# Redesigning a Minibinder for HscB, One Substitution at a Time

The target is the C-terminal oligomerisation domain of the co-chaperone HscB from Hanseniaspora.

Target sequence: MFNKLNRNVILKRSISYDKLFPLTIKSPTNYVINLDKLRKENRQLLLQNRNDSIKTGEINDTYKNLSDDVSRYILYTNTLFNNNIDVGGIDSDPRFNKINDFEFLEEVMDTMEQTDSIRNIEELETMKSNVEESCNDLKTGIERDFENKSFEDSLQKFMKLKYLNNIKNHIDRRIEVVEEMEEN

Starting binder, the first parent sequence: MSDDEERYERLEKLAERMAKRYEEVAKSGDGEDNEDEKKFYQQMLEQVEELMEKTLKKIEKAK

Predicted complex (target, then binder):
Amino acid sequence: MFNKLNRNVILKRSISYDKLFPLTIKSPTNYVINLDKLRKENRQLLLQNRNDSIKTGEINDTYKNLSDDVSRYILYTNTLFNNNIDVGGIDSDPRFNKINDFEFLEEVMDTMEQTDSIRNIEELETMKSNVEESCNDLKTGIERDFENKSFEDSLQKFMKLKYLNNIKNHIDRRIEVVEEMEEN
Amino acid sequence: MSDDEERYERLEKLAERMAKRYEEVAKSGDGEDNEDEKKFYQQMLEQVEELMEKTLKKIEKAK
């Protein structure tokens, strides 16, 4: 019998996301990543490991978490700050649902109201692009917060990112409505 | 009027905007998109109400 303890340690051992995807992720704090590069590296890793179902499962699970801004944030905070937060539990966790920035909440309302008044698809796409730029600024800030080991600052930016993602979804729904009106 | 009292009035107006929008979304339908949008405004209202409570406590301490 091969040593059960050694086999169980090997089977339960997992590799950190930055070591699993070293071409895409340069450090454990490198939150801003190129998703096209991640997708290409994922496909390469799956091919290289096609005969190892445990490894391909790990690659697929990590890829799914890295592909989404919300699950990526949770993965990074759990690794960097030794948290045990499950992605499915963030909506019920009071830490993840508090914003103490009045001016940001005002801006969110202004943007939602503006979206509802715009009938030009080009203007809606421009508004979406501006929101995407704000999302990118927040993600860059989260990466800096991780580098500085500032969990609480990163959390505030993450909560704002969730609101901006909702605005982007609202703009997309508005674009669909306007496109339908133009088609008859 | 103090800075905290002015802040409280701005928060009240923001809460009124959010509540009006919530009611409009609730009247427009029962789709999944409507439920997400209702939840969005409800969550924002909860945040604004908490900020109002904190501001009110500051106003009361200044007396």
């Amino acid at each position: 019998m091969f040593n059960k303890l050694n086999r169980n340690v090997i089977l339960k051992r997992s590799i950190s996301y930055d070591k699993l995807f070293p071409l895409t992720i340069k450090s454990p704090t490198n939150y801003v990543i190129n998703l096209d590069k991640l997708r290409k590296e994922n496909r390469q890793l799956l091919l290289q490991n096609r005969n190892d179902s445990i490894k391909t499962g790990e690659i697929n699970d990590t890829y799914k978490n890295l592909s989404d801004d919300v699950s990526r944030y949770i993965l990074y905070t759990n690794t960097l700050f030794n948290n045990n937060i499950d992605v499915g539990g963030i909506d019920s966790d009071p830490r993840f649902n508090k914003i103490n920035d009045f001016e940001f909440l005002e801006e969110v309302m202004d943007t939602m109201e503006q979206t509802d008044s715009i009938r030009n698809i080009e203007e809606l796409e421009t508004m979406k692009s501006n929101v995407e730029e704000s999302c990118n600024d927040l993600k860059t800030g989260i990466e800096r917060d991780f580098e500085n080991k500032s969990f609480e600052d990163s959390l505030q930016k993450f909560m704002k990112l969730k609101y901006l993602n909702n605005i982007k979804n609202h703009i997309d729904r508005r674009i669909e409505v306007v496109e339908e009106m133009e088609e008859n | 009027m103090s800075d905290d009292e002015e802040r409280y009035e701005r928060l009240e107006k923001l809460a009124e905007r959010m509540a009006k929008r919530y009611e409009e979304v609730a009247k427009s339908g029962d789709g999944e998109d409507n439920e997400d949008e209702k939840k969005f405004y409800q969550q924002m209202l909860e945040q604004v109400e908490e900020l109002m409570e904190k501001t009110l406590k500051k106003i009361e301490k200044a007396k």

The structures and the effects of every substitution are computed from modelled interfaces, not measured by experiment.

## Trial 1: R to Q at position 17

We begin on helix 1 of the binder, with R to Q at position 17. The predicted outcome of this substitution for engagement of the target is a loss, and a large one. In the parent sequence, R17 lies against the target's M109 and forms salt bridges with the target's D110 and E113. Q17 keeps only slight contact with M109 and E113. Elsewhere, the binder's K54 loses its hydrogen bond to the target's N100. The likely reason is charge: Q is neutral and cannot pair with the acids as R does. The parent sequence stays as it was.

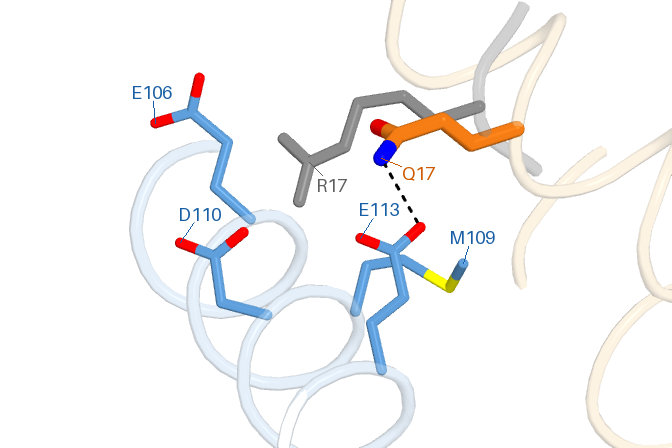
R to Q at position 17, old side chain gray and new one orange, with the target's E106, M109, D110 and E113 in blue. Here and below, any dashes link polar atoms that lie close in one sampled model; the description keeps to bonds found in a majority of the models.

## Trial 2: Q to G at position 43

Now helix 2, and Q to G at position 43. Against the running best, this substitution is predicted to leave the binder about as good as before. Q43 sits at the edge of the interface, in light contact with the target's N97 and Y163. G43, with no side chain beyond a hydrogen, still grazes Y163. Presumably there is little here to lose. The substitution is not carried forward.

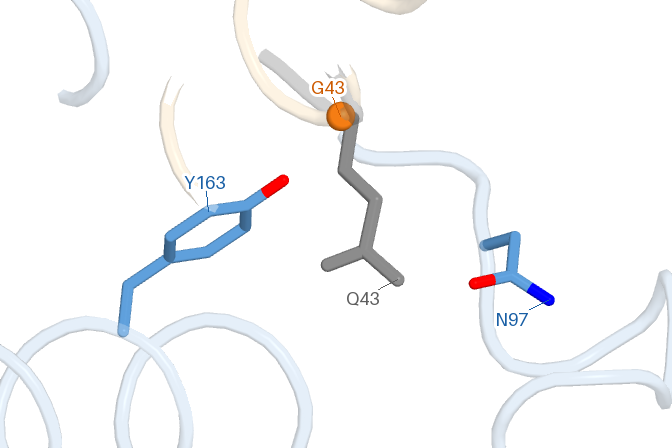
Q to G at position 43, shown with the target's N97 and Y163.

## Trial 3: F to Q at position 40

Staying on helix 2, we try F to Q at position 40. The predicted binding outcome, with the running best as the point of comparison, is a plain loss. F40 nestles among the target's V108, M112, Y163 and N166. Q40 keeps Y163 and N166, and adds a hydrogen bond to N166, but gives up V108 and M112. Around it, the binder's E37 gains a salt bridge with the target's R173, while D33 leaves R173, E50 leaves K98 and K54 loses its bond to N100. A polar side chain probably suits the greasy V108 and M112 poorly, and the new polar contacts do not make up for it. The parent sequence stands.

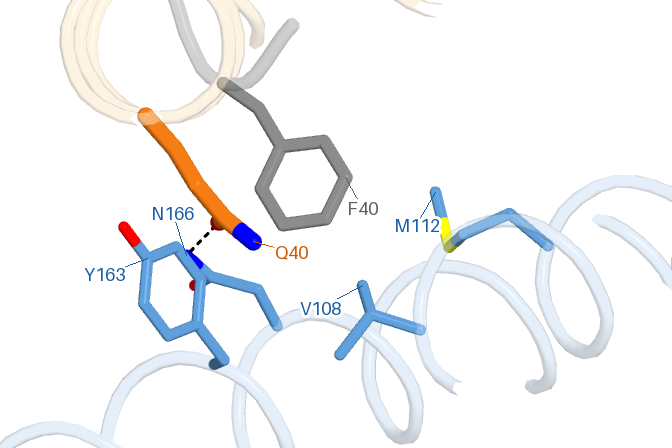
F to Q at position 40, shown with the target's V108, M112, Y163 and N166.

## Trial 4: R to Q at position 17, with R to F at position 21

This trial pairs R to Q at position 17 with R to F at position 21, one turn further along helix 1. The binder is altered by both substitutions, and its grip on the target is thereby predicted to be much loosened. In the parent sequence, R17 holds M109, D110 and E113, while R21 forms a salt bridge with the target's D116. The variant's modelled placement is too uncertain for its new contacts to be read. Both substitutions remove positive charge facing target acids, which may contribute, and Q17 already did badly alone. What F21 adds cannot be separated out. Neither substitution is kept.

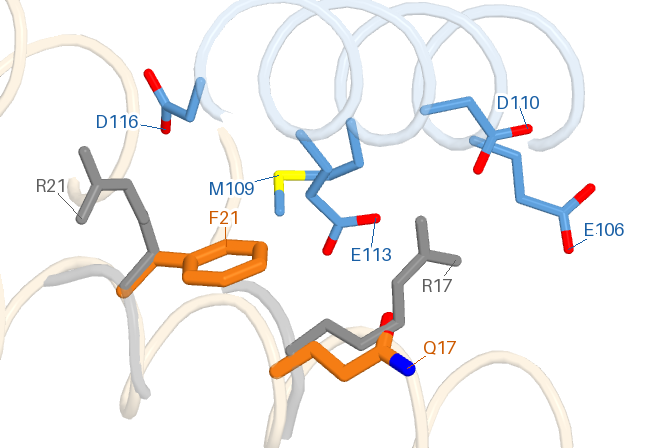
R to Q at position 17 and R to F at position 21, laid onto the earlier design's pose, with the target's E106, M109, D110, E113 and D116.

## Trial 5: R to S at position 21

Here R21 changes alone, to S. The variant with R to S at position 21 behaves, by prediction, as a plainly improved binder. That may surprise us, since the salt bridge to the target's D116 disappears and the small S21 only brushes M109. Elsewhere, the binder's E37 gains a hydrogen bond to the target's H170, along with packing and a salt bridge at R173; M44 gives up L105. The E37 contacts are a tempting explanation, but this trial alone doesn't prove it. What it does show is that the D116 salt bridge is not essential in the model. S21 is carried forward, and this variant is the new parent sequence.

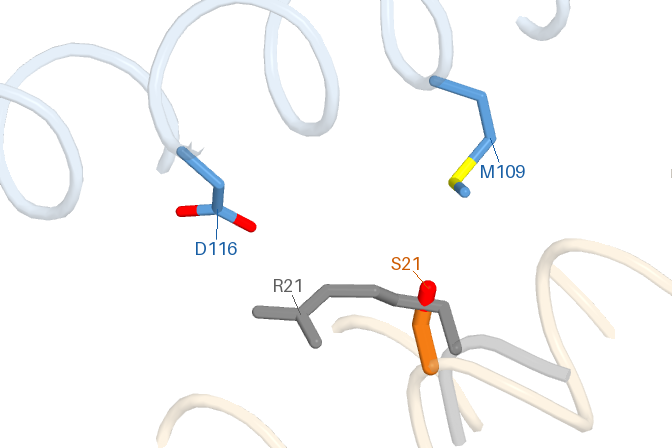
R to S at position 21, shown with the target's M109 and D116.

## Trial 6: L to E at position 11, with D to P at position 36

Next come L to E at position 11 on helix 1 and D to P at position 36 on helix 2. Binding to the target is what we examine for this variant, and the predicted result is a plain gain over the running best. L11 rests against the target's F102, and E11 still does. D36 has no steady contact, and P36 only skims R173. Elsewhere, the binder's Q43 now settles against the target's Y163, while D33 moves off R173. These contacts don't clearly explain the gain, and with the substitutions made together, neither can claim it. Both are carried forward into the new parent sequence.

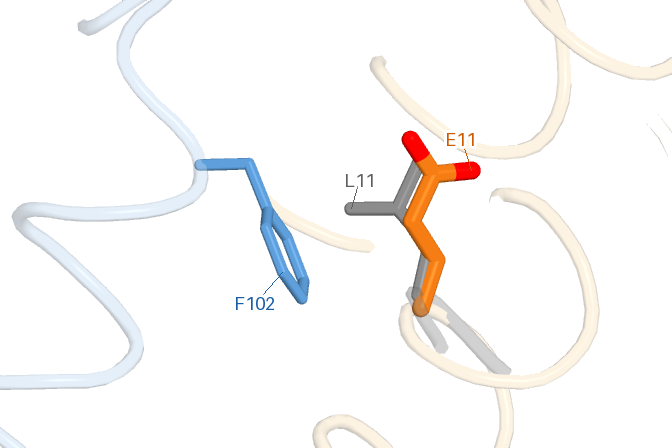
L to E at position 11, shown with the target's F102.

## Trial 7: D to N at position 33

We turn to D to N at position 33, on helix 2. The predicted outcome of this substitution for engagement of the target is essentially no change. In the current parent sequence, D33 has no steady contact with the target, and N33 has none either. The swap removes a negative charge but keeps the size similar, and with no partner nearby the charge probably matters little. The parent sequence stays.

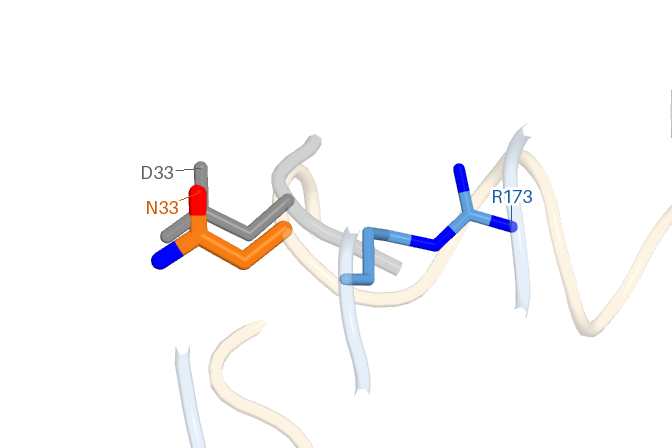
D to N at position 33, shown with the target's R173.

## Trial 8: M to A at position 18, with Q to N at position 47

This trial combines M to A at position 18, on helix 1, with Q to N at position 47, on helix 2. Against the running best, the pair is predicted to leave the binder much the same. M18 lies on the target's M109, and the smaller A18 scarcely reaches it. Q47 touches K98 and hydrogen-bonds to the backbone of N97 and I99. N47 keeps K98 and the I99 backbone, loses N97, and adds packing on I99 and L105.

Elsewhere, the binder's M44 picks up L105 and M109, E50 picks up K98, and Q43 leaves Y163. Gains and losses may simply offset, though the pairing could hide opposing effects. Neither substitution is carried forward.

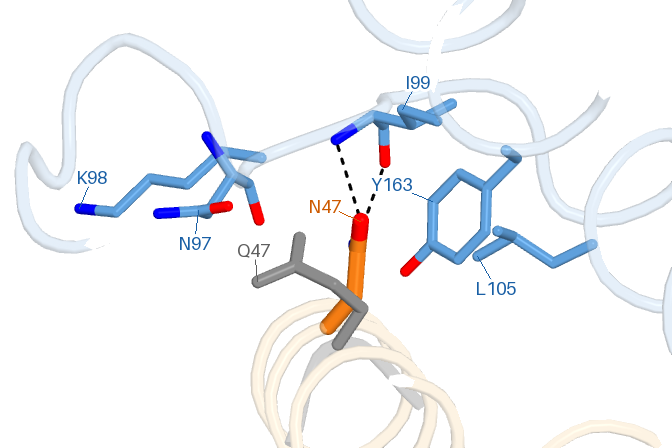
Q to N at position 47, shown with the target's N97, K98, I99, L105 and Y163.

## Trial 9: E to D at position 50

Now a gentle one on helix 2: E to D at position 50. The predicted binding outcome, with the running best as the point of comparison, is a wash. E50 makes only light contact with the target's K98, and D50 makes no steady contact at all. The charge is unchanged, but D is shorter, which may be why it falls short of K98. Little was at stake, and the parent sequence remains.

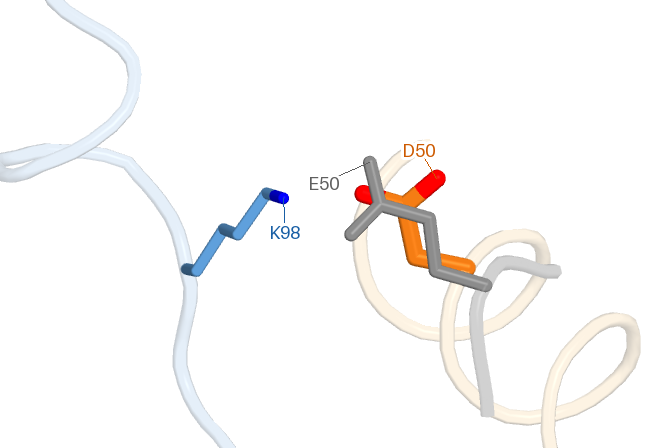
E to D at position 50, shown with the target's K98.

## Trial 10: M to L at position 44

At position 44, also on helix 2, M becomes L. The binder is altered by this substitution, and its grip on the target is predicted to stay about as it was. M44 sits against the target's V108 and Y163, and so does L44. Nearby, the binder's Q47 gains contact with L105 and E50 with K98. L and M are both greasy and similar in size, so it is reasonable that one stands in for the other. The substitution is not kept.

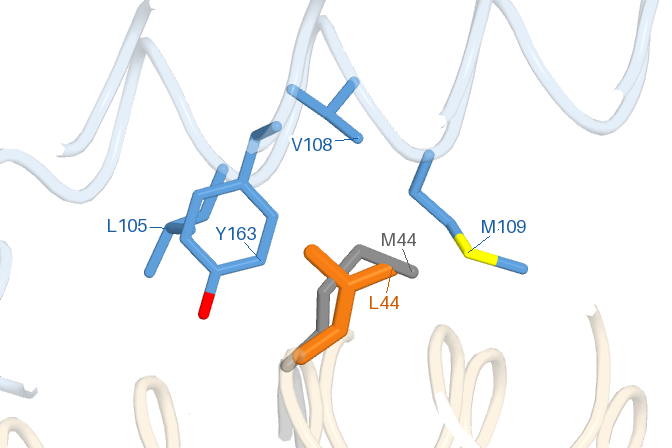
M to L at position 44, shown with the target's L105, V108, M109 and Y163.

## Trial 11: M to F at position 44

Same position, different side chain: M to F at position 44. This variant behaves, by prediction, as a badly compromised binder. Yet F44 itself touches more of the target than M44 did, keeping V108 and Y163 and adding L105 and M109. The cost shows up around it. The binder's M18 loses M109, F40 loses V108 and Q43 loses Y163. A plausible reading is that the bulky, rigid ring crowds its neighbours. The parent sequence keeps M44.

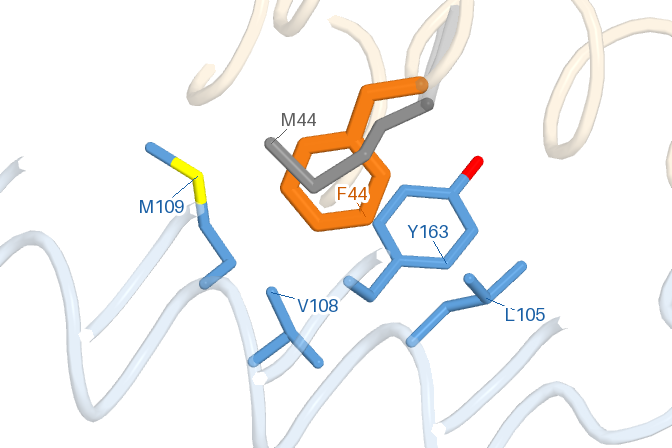
M to F at position 44, shown with the target's L105, V108, M109 and Y163.

## Trial 12: E to L at position 37, with E to N at position 50

Two helix 2 acids change here: E to L at position 37 and E to N at position 50. Binding to the target is what we examine for this variant, and the predicted result is near parity with the running best. E37 hydrogen-bonds to the target's H170 and lies against H170 and R173. L37 keeps only the packing on H170. N50 drops E50's faint touch on K98, and the binder's Q43 moves off Y163. It seems the polar contacts of E37 add little to predicted affinity, though the pairing leaves some doubt. Neither substitution goes forward.

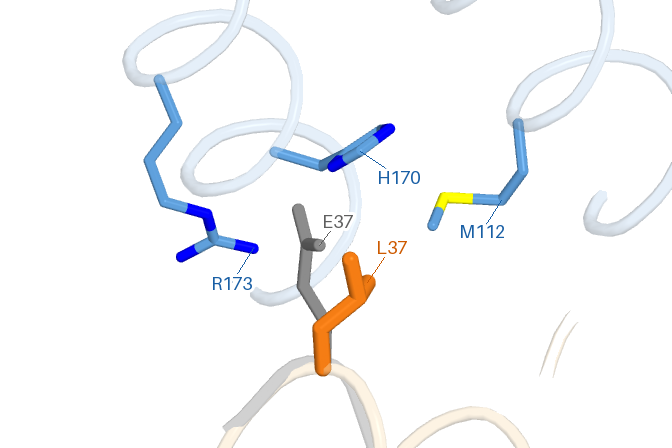
E to L at position 37, shown with the target's M112, H170 and R173.

## Trial 13: L to Y at position 14, with E to Y at position 50

This trial brings in Y twice: L to Y at position 14, on helix 1, and E to Y at position 50, on helix 2. The predicted outcome of the pair for engagement of the target is a large loss. L14 sits among the target's F102, L105, E106 and M109; Y14 keeps F102 and E106 but loses L105 and M109. Y50, meanwhile, gains packing on K98 and a hydrogen bond to N100. Elsewhere, the binder's R10 gains a salt bridge with E103, and E37 leaves R173. The larger, more polar Y may fit poorly at position 14, but the trial cannot rule out harm from Y50. The parent sequence stays.

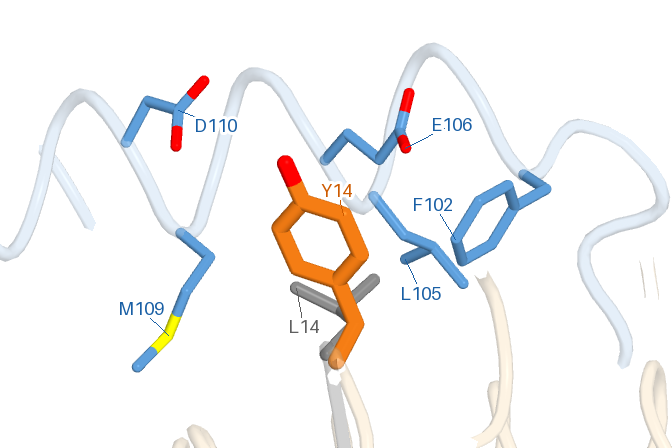
L to Y at position 14, shown with the target's F102, L105, E106, M109 and D110.

## Trial 14: E to D at position 37

Back to position 37, now with E to D alone. Against the running best, this substitution is predicted to leave the binder practically unchanged. D37 keeps the hydrogen bond to the target's H170 and the packing there, and it meets R173 through a salt bridge where E37 had packing. With the negative charge preserved, much the same contacts survive on a shorter side chain. The substitution is not carried forward.

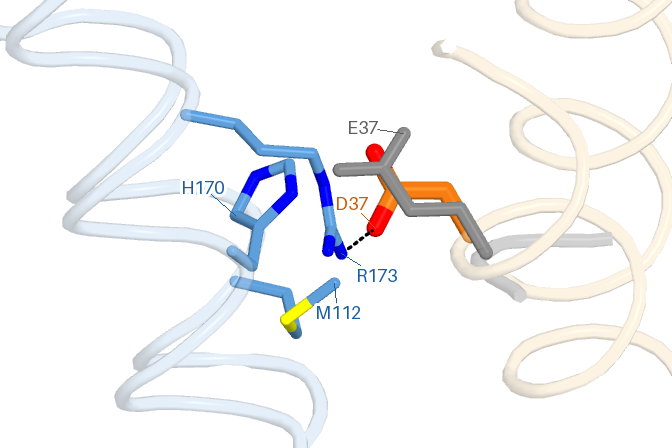
E to D at position 37, shown with the target's M112, H170 and R173.

## Trial 15: L to T at position 14, with Q to R at position 47

We revisit two positions together: L to T at 14 and Q to R at 47. The predicted binding outcome, with the running best as the point of comparison, is about even. T14 keeps only F102 of L14's contacts. R47 keeps K98 and the I99 backbone, loses the N97 backbone, and adds packing on I99 and L105 and a hydrogen bond to N100. It also places its positive charge near that of K98, which is normally unfavourable.

Elsewhere, the binder's Q43 leaves Y163 and L51 leaves N100. R47's new contacts may offset what T14 gives up, but the pair does not let us tell. The parent sequence stands.

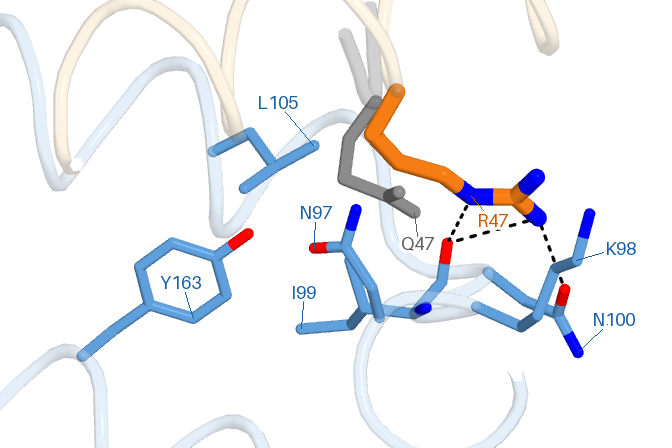
Q to R at position 47, shown with the target's N97, K98, I99, N100, L105 and Y163.

## Trial 16: E to Q at position 37

Position 37 once more, with E to Q. The binder is altered by this substitution, and its grip on the target is predicted to hold about as before. Q37 still lies against the target's R173 but loses both the hydrogen bond and the packing at H170. Q is close to E in size but carries no charge, so a negative charge does not appear to be required here. The substitution is not kept.

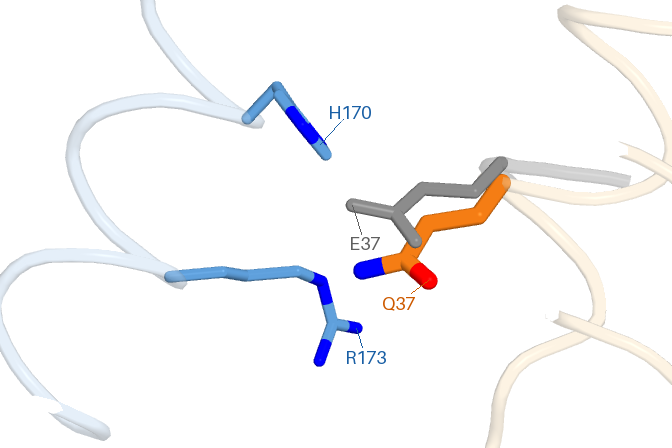
E to Q at position 37, shown with the target's H170 and R173.

## Trial 17: Y to W at position 41

Finally, on helix 2, Y to W at position 41. This variant behaves, by prediction, as a plainly compromised binder. W41 still covers the target's M109 and M112, just as Y41 does. Nearby, the binder's M44 and Q47 both gain L105, but E37 loses its hydrogen bond to H170 and its contact with R173, and F40 loses V108. Since E37's contacts proved dispensable in other trials, the disturbance at F40 is the likelier culprit, perhaps because W is bulkier. The parent sequence is unchanged.

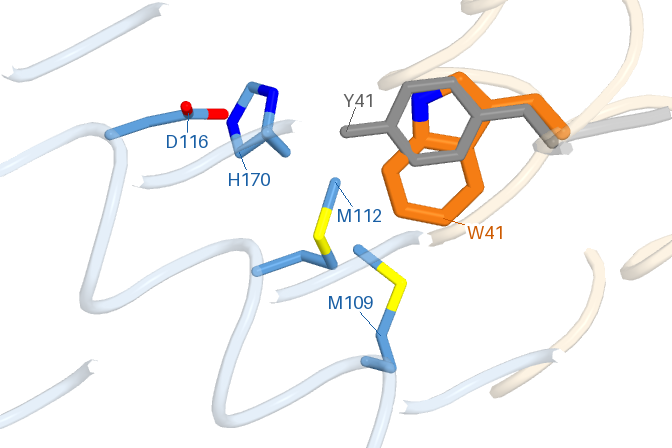
Y to W at position 41, shown with the target's M109, M112, D116 and H170.

## The best design

The overall best is the variant from trial 6, carrying S21, E11 and P36. It is predicted to be better than the starting binder, and its modelled interface is a confident one. Whether it binds in reality is unknown.

Final binder sequence: MSDDEERYEREEKLAERMAKSYEEVAKSGDGEDNEPEKKFYQQMLEQVEELMEKTLKKIEKAK

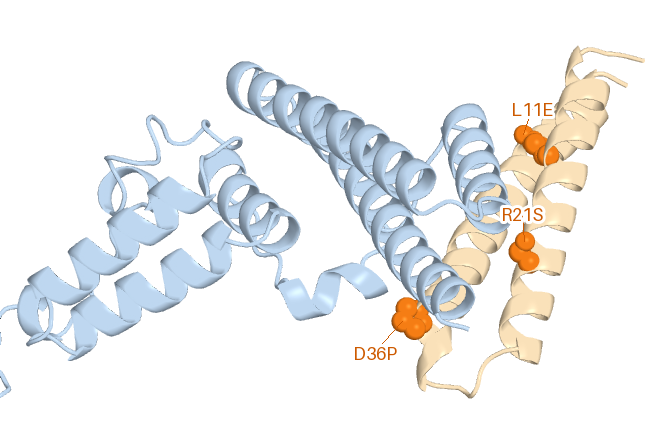
The whole final complex, target pale blue and binder pale orange, with the side chains that differ from the start as orange spheres.

## What this target wants from a binder

The predictions favor a greasy core with charge placed selectively around it. At position 40, they favor a large aromatic side chain against the target's V108, M112 and Y163; polar Q costs binding there. Position 44 wants a flexible or modest greasy side chain: M and L serve equally, while F is strongly disfavored. At position 41, Y is preferred to the bulkier W. More contact at one residue is no guarantee of a better binder if its neighbours are displaced.

For charge, position 17 matters most. Its R faces the target's D110 and E113, and neutral Q is strongly disfavored. Position 21 is different: S is favored over R, despite the lost salt bridge to D116. F there was tried only beside Q17, so its own effect is unknown.

Other positions are more forgiving. Position 37 accepts E, D or Q, and apparently L, though L was tested only in a pair. Position 43 tolerated G, but in the starting binder, before Q43 settled against Y163. Position 33 accepts N, and position 50 accepts D.

Some lessons stay tentative because substitutions came together. E11 and P36 are favored as a pair. Position 14 is best kept as L: Y appeared in a much poorer pair, T in a neutral one. N or R at position 47 was tolerated, each alongside another change, so Q is not clearly essential for meeting the N97 to I99 loop.

In short, the predictions favor keeping R17, F40 and Y41, keeping M or L at position 44, and avoiding extra aromatic bulk in this tightly packed centre.